Side-chain changes in a minibinder against a Chromatiaceae DUF1376 protein

Target, a DUF1376 domain-containing protein from Chromatiaceae: MAKPRNFFYFRVIPGDMELRTKGVSRDAELILHRLMRVYFTRDREIPATPAKIANLVGFTEGEVHDAWEDLAELIDIGGSEVRIPWFDAEVEEAQRRSQQGQHAAKRRWEGRP

Starting binder, 74 residues: MRHLSVEERRRLRRFVRRAARESVEALGGEPAPIEAAKRAVQRRARREFGVSEEDARRIVDALFNLELEILRSR

In silico complex, binder last:
Amino acid sequence: MAKPRNFFYFRVIPGDMELRTKGVSRDAELILHRLMRVYFTRDREIPATPAKIANLVGFTEGEVHDAWEDLAELIDIGGSEVRIPWFDAEVEEAQRRSQQGQHAAKRRWEGRP
Amino acid sequence: MRHLSVEERRRLRRFVRRAARESVEALGGEPAPIEAAKRAVQRRARREFGVSEEDARRIVDALFNLELEILRSR
């Protein structure tokens, strides 16, 4: 069986997510979950408009519009792009893990003494 | 927002959404007046609801962004 090649993953702490999402709509919570995956895999390049978010997460523009007030409590959608500050550390840790694996492989390839 | 009840969070959002709508209706999309309005609403949100500077900024910016988007689509 082939080893997994993708060390680029993120972790979720269930208790923290329950606290963050308490009191928000089901749609806002699902939008958040899908948006975190896109944010992680697309290097955090997501325009902060209902139309663009809807297209990326498979909701209608109207549904994203209706969820906007709940989303505003969860993520930063007041600028031109979506930002999720409490998730950025996990994204950066994933990048470090990838770089460390790449560095170790490069040392072996170069025939280090 | 860590200390606010669900009802207090709802009141905060209602206050900010109304203030954003009134500001956008009065000022249009003029960048400098809108930024000044955002800061004024942030100060009131912090004073009246006890939220942090970061929470106030995030909520206010998001709801102004929505009202400006509505204006643009008219």
């Amino acid at each position: 069986m082939a080893k997994p090649r993708n060390f680029f993953y993120f972790r979720v702490i269930p208790g923290d997510m329950e606290l963050r999402t308490k009191g928000v709509s089901r749609d806002a919570e699902l939008i958040l979950h899908r948006l975190m995956r896109v944010y992680f895999t697309r290097d955090r390049e997501i325009p902060a408009t209902p139309a663009k978010i809807a297209n990326l997460v498979g909701f209608t523009e109207g549904e994203v519009h209706d969820a906007w007030e709940d989303l505003a409590e969860l993520i930063d959608i007041g600028g031109s792009e979506v930002r999720i500050p409490w998730f950025d550390a996990e994204v950066e840790e994933a990048q470090r893990r990838s770089q460390q694996g790449q560095h170790a492989a490069k040392r072996r390839w170069e025939g280090r003494p | 927002m860590r200390h606010l009840s669900v009802e207090e969070r709802r009141r905060l959002r209602r206050f900010v959404r109304r203030a954003a709508r009134e500001s956008v209706e009065a000022l249009g999309g003029e960048p400098a007046p809108i930024e000044a309005a955002k800061r004024a609403v942030q100060r009131r949100a912090r004073r009246e609801f006890g939220v942090s500077e970061e929470d106030a900024r995030r909520i206010v910016d998001a709801l102004f962004n929505l009202e400006l988007e509505i204006l643009r689509s008219r």

The site centred on the target's helical stretch from H65 to E73 and the loop from I75 to G78. The binder's helix 3 lay across both, while arginines on its helix 1 faced the target's acidic E69, D70 and E73. All structures and binding outcomes here were computed, and none was measured. Each variant was compared with the baseline, meaning the best design up to that point.

1. R58→Y. The binder's R58, on helix 3, hydrogen-bonded to the backbone of target A72 and E73 and rested against I75 and D76. Predicted binding was much weaker with tyrosine, and the binder could not be placed reliably. Arginine can donate hydrogen bonds to several carbonyls at the end of a helix, which a rigid phenol probably could not reproduce.

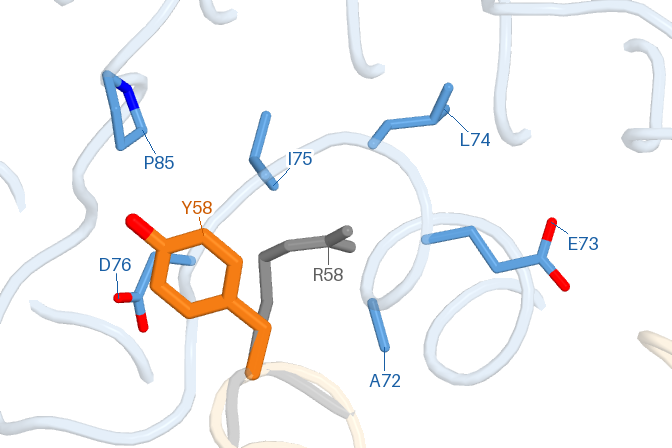
R58→Y overlaid on the baseline pose near target A72, E73, I75 and D76, with the old side chain gray, the new one orange and target residues blue. These views use one predicted model apiece and draw its polar contacts as dashes; the text follows the consensus of the predictions, so the two can differ.

2. L66→E. This helix 3 leucine sat against target H65 and W68. Glutamate made predicted binding far weaker and left the docking uncertain. Burying a carboxylate against those rings, close to an already acidic surface, was probably costly.

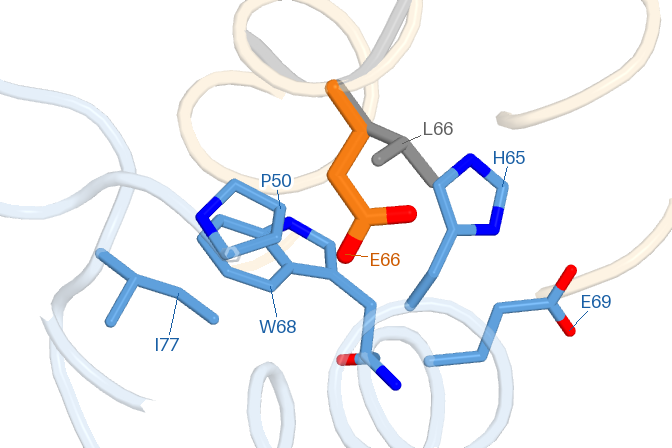
L66→E overlaid on the baseline pose, with target P50, H65, W68 and E69.

3. L66→V. Here the leucine touching target H65 and W68 became a smaller hydrophobic residue. Again predicted binding fell sharply, with no dependable pose. Being nonpolar was evidently not enough: valine is shorter and less suited to a helix, and may not have reached the rings.

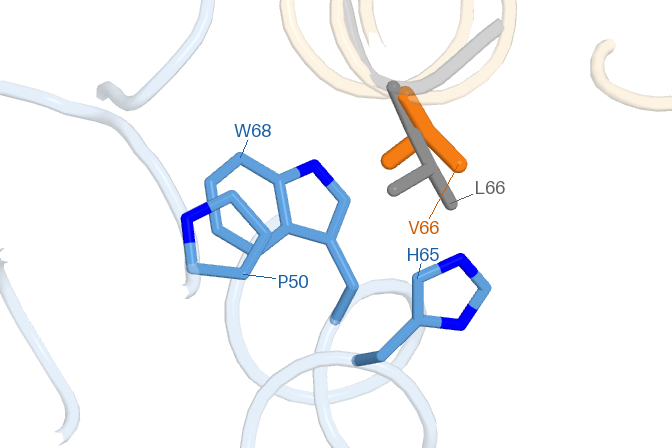
L66→V overlaid on the baseline pose beside target P50, H65 and W68.

4. R9→Y. On helix 1, binder R9 lay against target E73, formed a salt bridge with it and hydrogen-bonded to the backbone of K22. The variant was predicted to bind much more weakly, and its position was unresolved. Losing a positive charge beside the acidic patch was a likely cause.

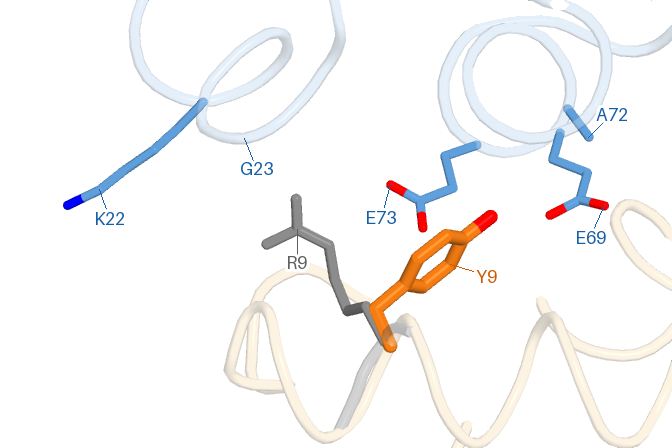
R9→Y overlaid on the baseline pose, showing target K22, G23, E69 and E73.

5. N65→P. The binder's N65, on helix 3, hydrogen-bonded to the backbone of target A48 and I77 and touched G78. Predicted binding became far weaker, and no trustworthy complex emerged. Proline lacks the side-chain amide for those bonds and probably also distorted the helix.

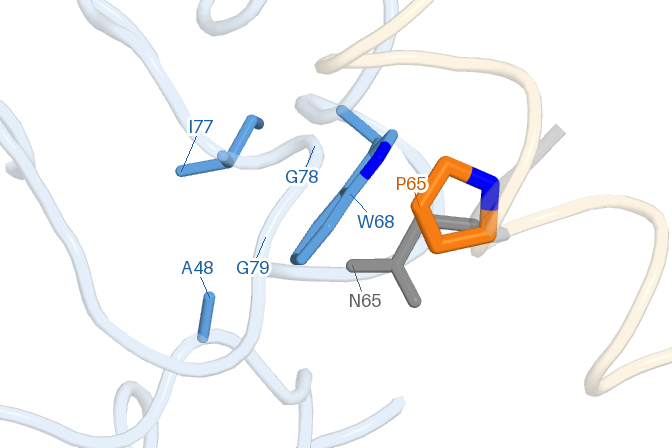
N65→P overlaid on the baseline pose near target A48, I77 and G78.

6. A62→Q. Binder A62, also on helix 3, nestled against target A72 and I77 and made a backbone hydrogen bond with W68. With glutamine, predicted binding was much weaker and the placement unreliable. The chains seemed to approach too closely here to admit a longer side chain.

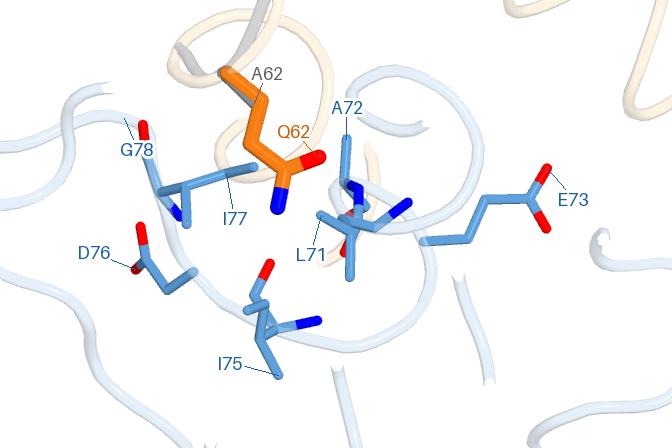
A62→Q overlaid on the baseline pose among target L71, A72, I75 and I77.

7. R57→Y. This helix 3 arginine had no consistent contact with the target. Tyrosine gave far weaker predicted binding, without a settled pose. The baseline's contacts did not explain this, although the lost charge may have mattered with target D76 nearby.

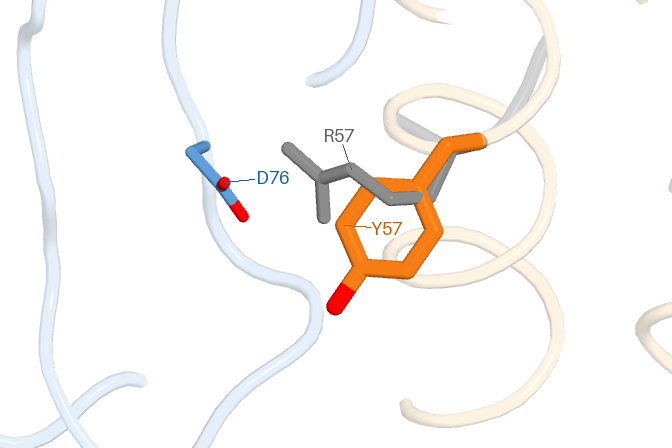
R57→Y overlaid on the baseline pose next to target D76.

8. A62→Y. An aromatic ring replaced the binder's methyl group beside target W68, A72 and I77. The result was a large loss of predicted binding and an uncertain arrangement of the chains. As with glutamine, crowding was the likeliest explanation.

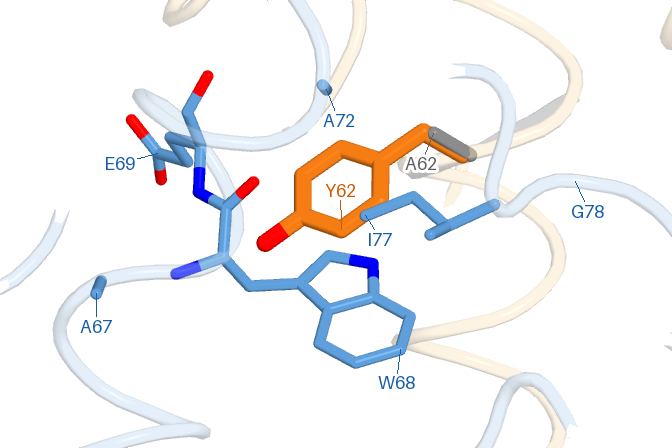
A62→Y overlaid on the baseline pose, with target W68, E69, A72 and I77.

9. L66→F. The binder leucine lying on target H65 and W68 was exchanged for phenylalanine. Predicted binding was far weaker, even though F66 still touched both residues. The contacts alone gave no reason, but together with glutamate and valine, the result suggested a need for leucine's particular size and shape.

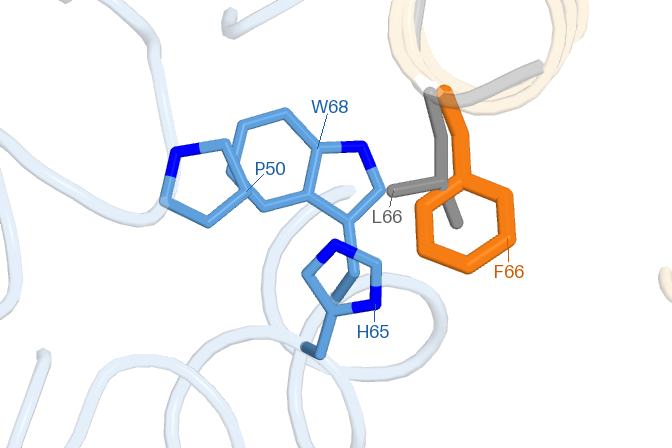
L66→F beside target P50, H65 and W68.

10. N65→L. This change put a similarly sized hydrocarbon in place of the binder amide that bonded to target A48 and I77. Predicted binding was weaker. L65 leaned on target W68 and G78 but made neither hydrogen bond, and binder I59 lost touch with target A72 and E73. The new nonpolar contact apparently did not make up for these losses.

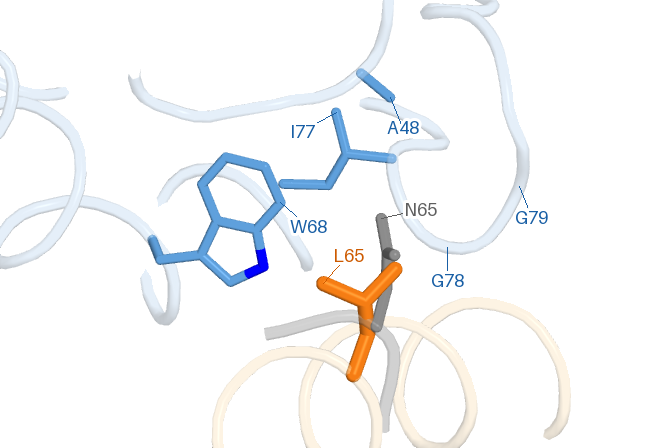
N65→L with target A48, W68, I77 and G78.

11. A62→L. The binder alanine tucked against target A72 and I77 became leucine. Predicted binding dropped steeply, and the model found no convincing placement. Polar, aromatic and aliphatic replacements had now fared alike, pointing to size as the problem.

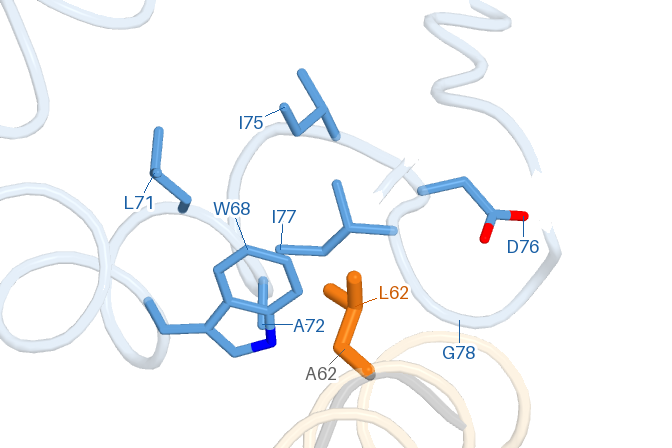
A62→L overlaid on the baseline pose among target W68, L71, A72 and I77.

12. D61→A. The binder's D61, on helix 3, touched target G78. Predicted binding was essentially unchanged. Alanine kept that contact, so the carboxylate appeared to contribute little.

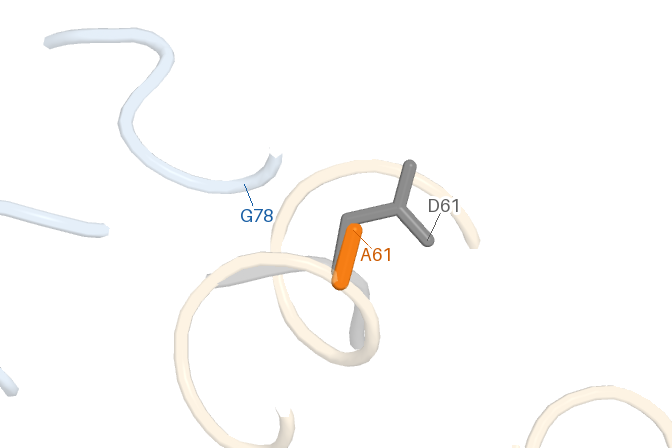
D61→A next to target G78.

13. N65→T. A shorter polar residue replaced the binder asparagine that bonded to target A48 and I77. This variant's predicted binding was much weaker. T65 hydrogen-bonded to the backbone of target G78 instead, losing both original partners. Along with proline and leucine, it suggested that the site needed both the reach and the bonding pattern of asparagine's amide.

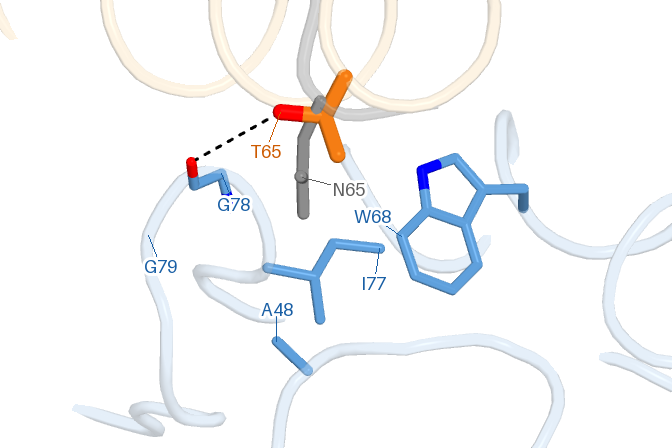
N65→T with target A48, I77, G78 and G79.

14. S73→R. Binder S73, near the end of helix 3, made no lasting contact with the target. Predicted binding was stronger with arginine, and this variant became the baseline. R73 formed a salt bridge with target E61. Its long, charged side chain probably added a link at the edge of the interface that serine could not make.

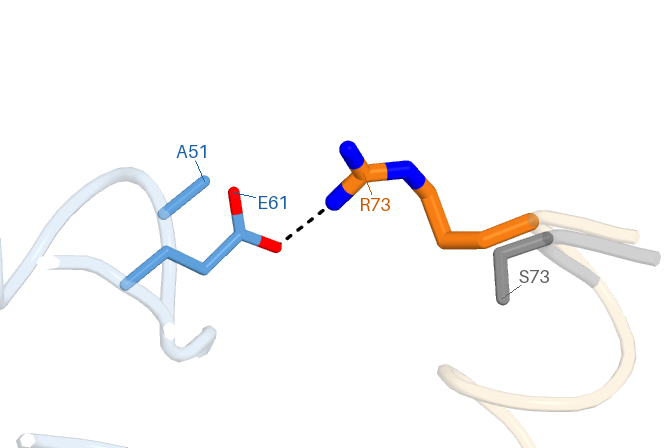
S73→R with target A51 and E61.

15. M1→S. The binder's first residue, in a loop, rested on target E73. Serine left predicted binding about the same, and the change was not kept. S1 had no regular contact, and binder I59 came away from target A72 and E73. Meanwhile binder R10 and R13 gained hydrogen bonds to the backbone of target G23 and E69, respectively. Either these shifts offset one another or the terminal contact mattered little.

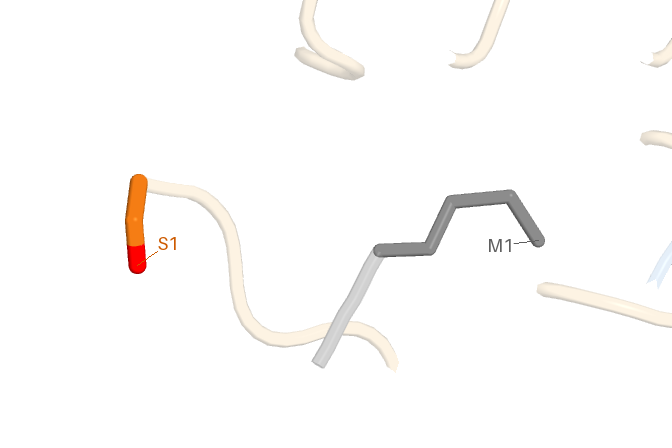
M1→S with the old binder overlaid on the new pose and no target residue close enough to be drawn.

16. R9→E. In the baseline, binder R9 still had its salt bridge with target E73 and its hydrogen bond to the K22 backbone. Reversing the charge made predicted binding far weaker and left the pose in doubt. Glutamate was probably repelled by the acidic patch, and both this and the tyrosine result fitted a need for positive charge here.

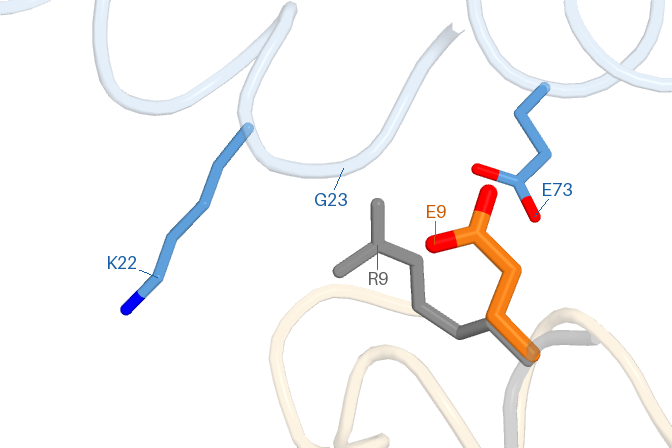
R9→E overlaid on the baseline pose near target K22, G23 and E73.

17. R13→F. Binder R13, on helix 1, lay against target E69, D70 and E73, with salt bridges to the last two. Predicted binding was much stronger, and the variant became the baseline, retaining R73. F13 rested on target E69 and E73, while binder R9 gained a salt bridge with D70. Binder R9 also lost its bond to target K22, and V6 and R17 no longer pressed on target G23 and E69, respectively. The ring may have covered the glutamates' nonpolar stems while R9 took over the charge pairing, though these effects could not be separated.

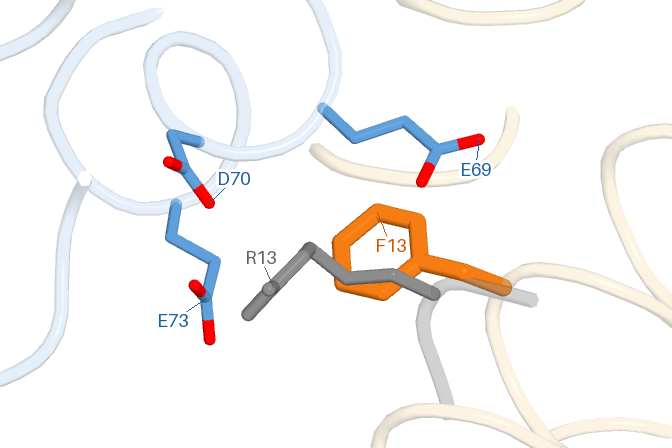
R13→F with target E69, D70 and E73.

18. L63→F. The binder's L63, on helix 3, touched target E69. There was no appreciable difference in predicted binding, so leucine stayed. F63 contacted target W68 as well as E69, suggesting room for a ring but little benefit from it.

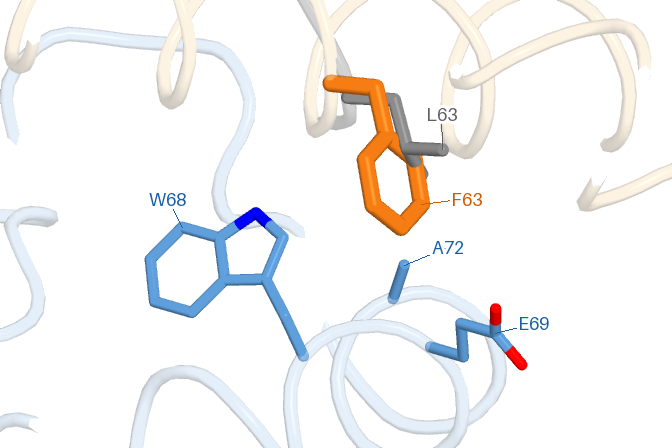
L63→F beside target W68, E69 and A72.

The best design was variant 17, which carried S73→R and R13→F: MRHLSVEERRRLFRFVRRAARESVEALGGEPAPIEAAKRAVQRRARREFGVSEEDARRIVDALFNLELEILRRR

Its predicted binding was much stronger than that of the starting binder, and its interface was modelled with confidence. In that model binder R57 formed a salt bridge with target D76, a possible clue to variant 7. Binder N65 also bonded to the backbone of target G79, and L66 also touched target P50.

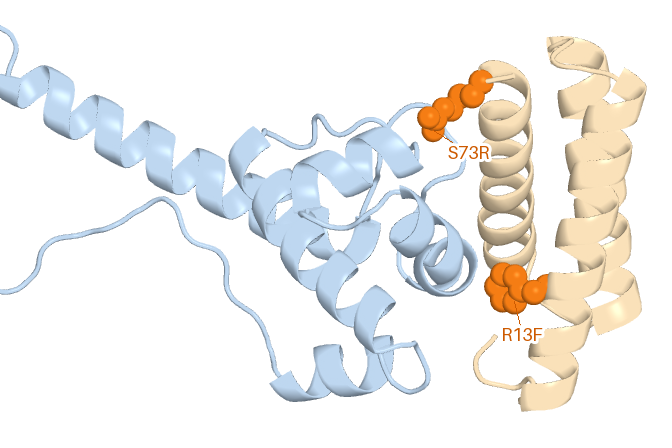
The whole final complex, with the target pale blue, the binder pale orange and the side chains that differ from the start as orange spheres.

Overall, the predictions favored a closely fitted core on the binder's helix 3. That meant a small alanine at 62 against target A72 and I77, leucine at 66 on target H65 and W68, and R58 and N65 hydrogen-bonding to the target backbone. Around this core they favored arginines facing target acids: R9 toward D70 and E73, R73 toward E61, and probably R57 toward D76. At binder position 13, however, they preferred phenylalanine lying on target E69 and E73, despite the acidic surroundings. Binder positions 1, 61 and 63 each tolerated the one change tried. The things to avoid, by these predictions, were extra bulk at 62, a charged, shorter or aromatic residue at 66, loss of the amide at 65, and removal of the arginine at 9, 57 or 58.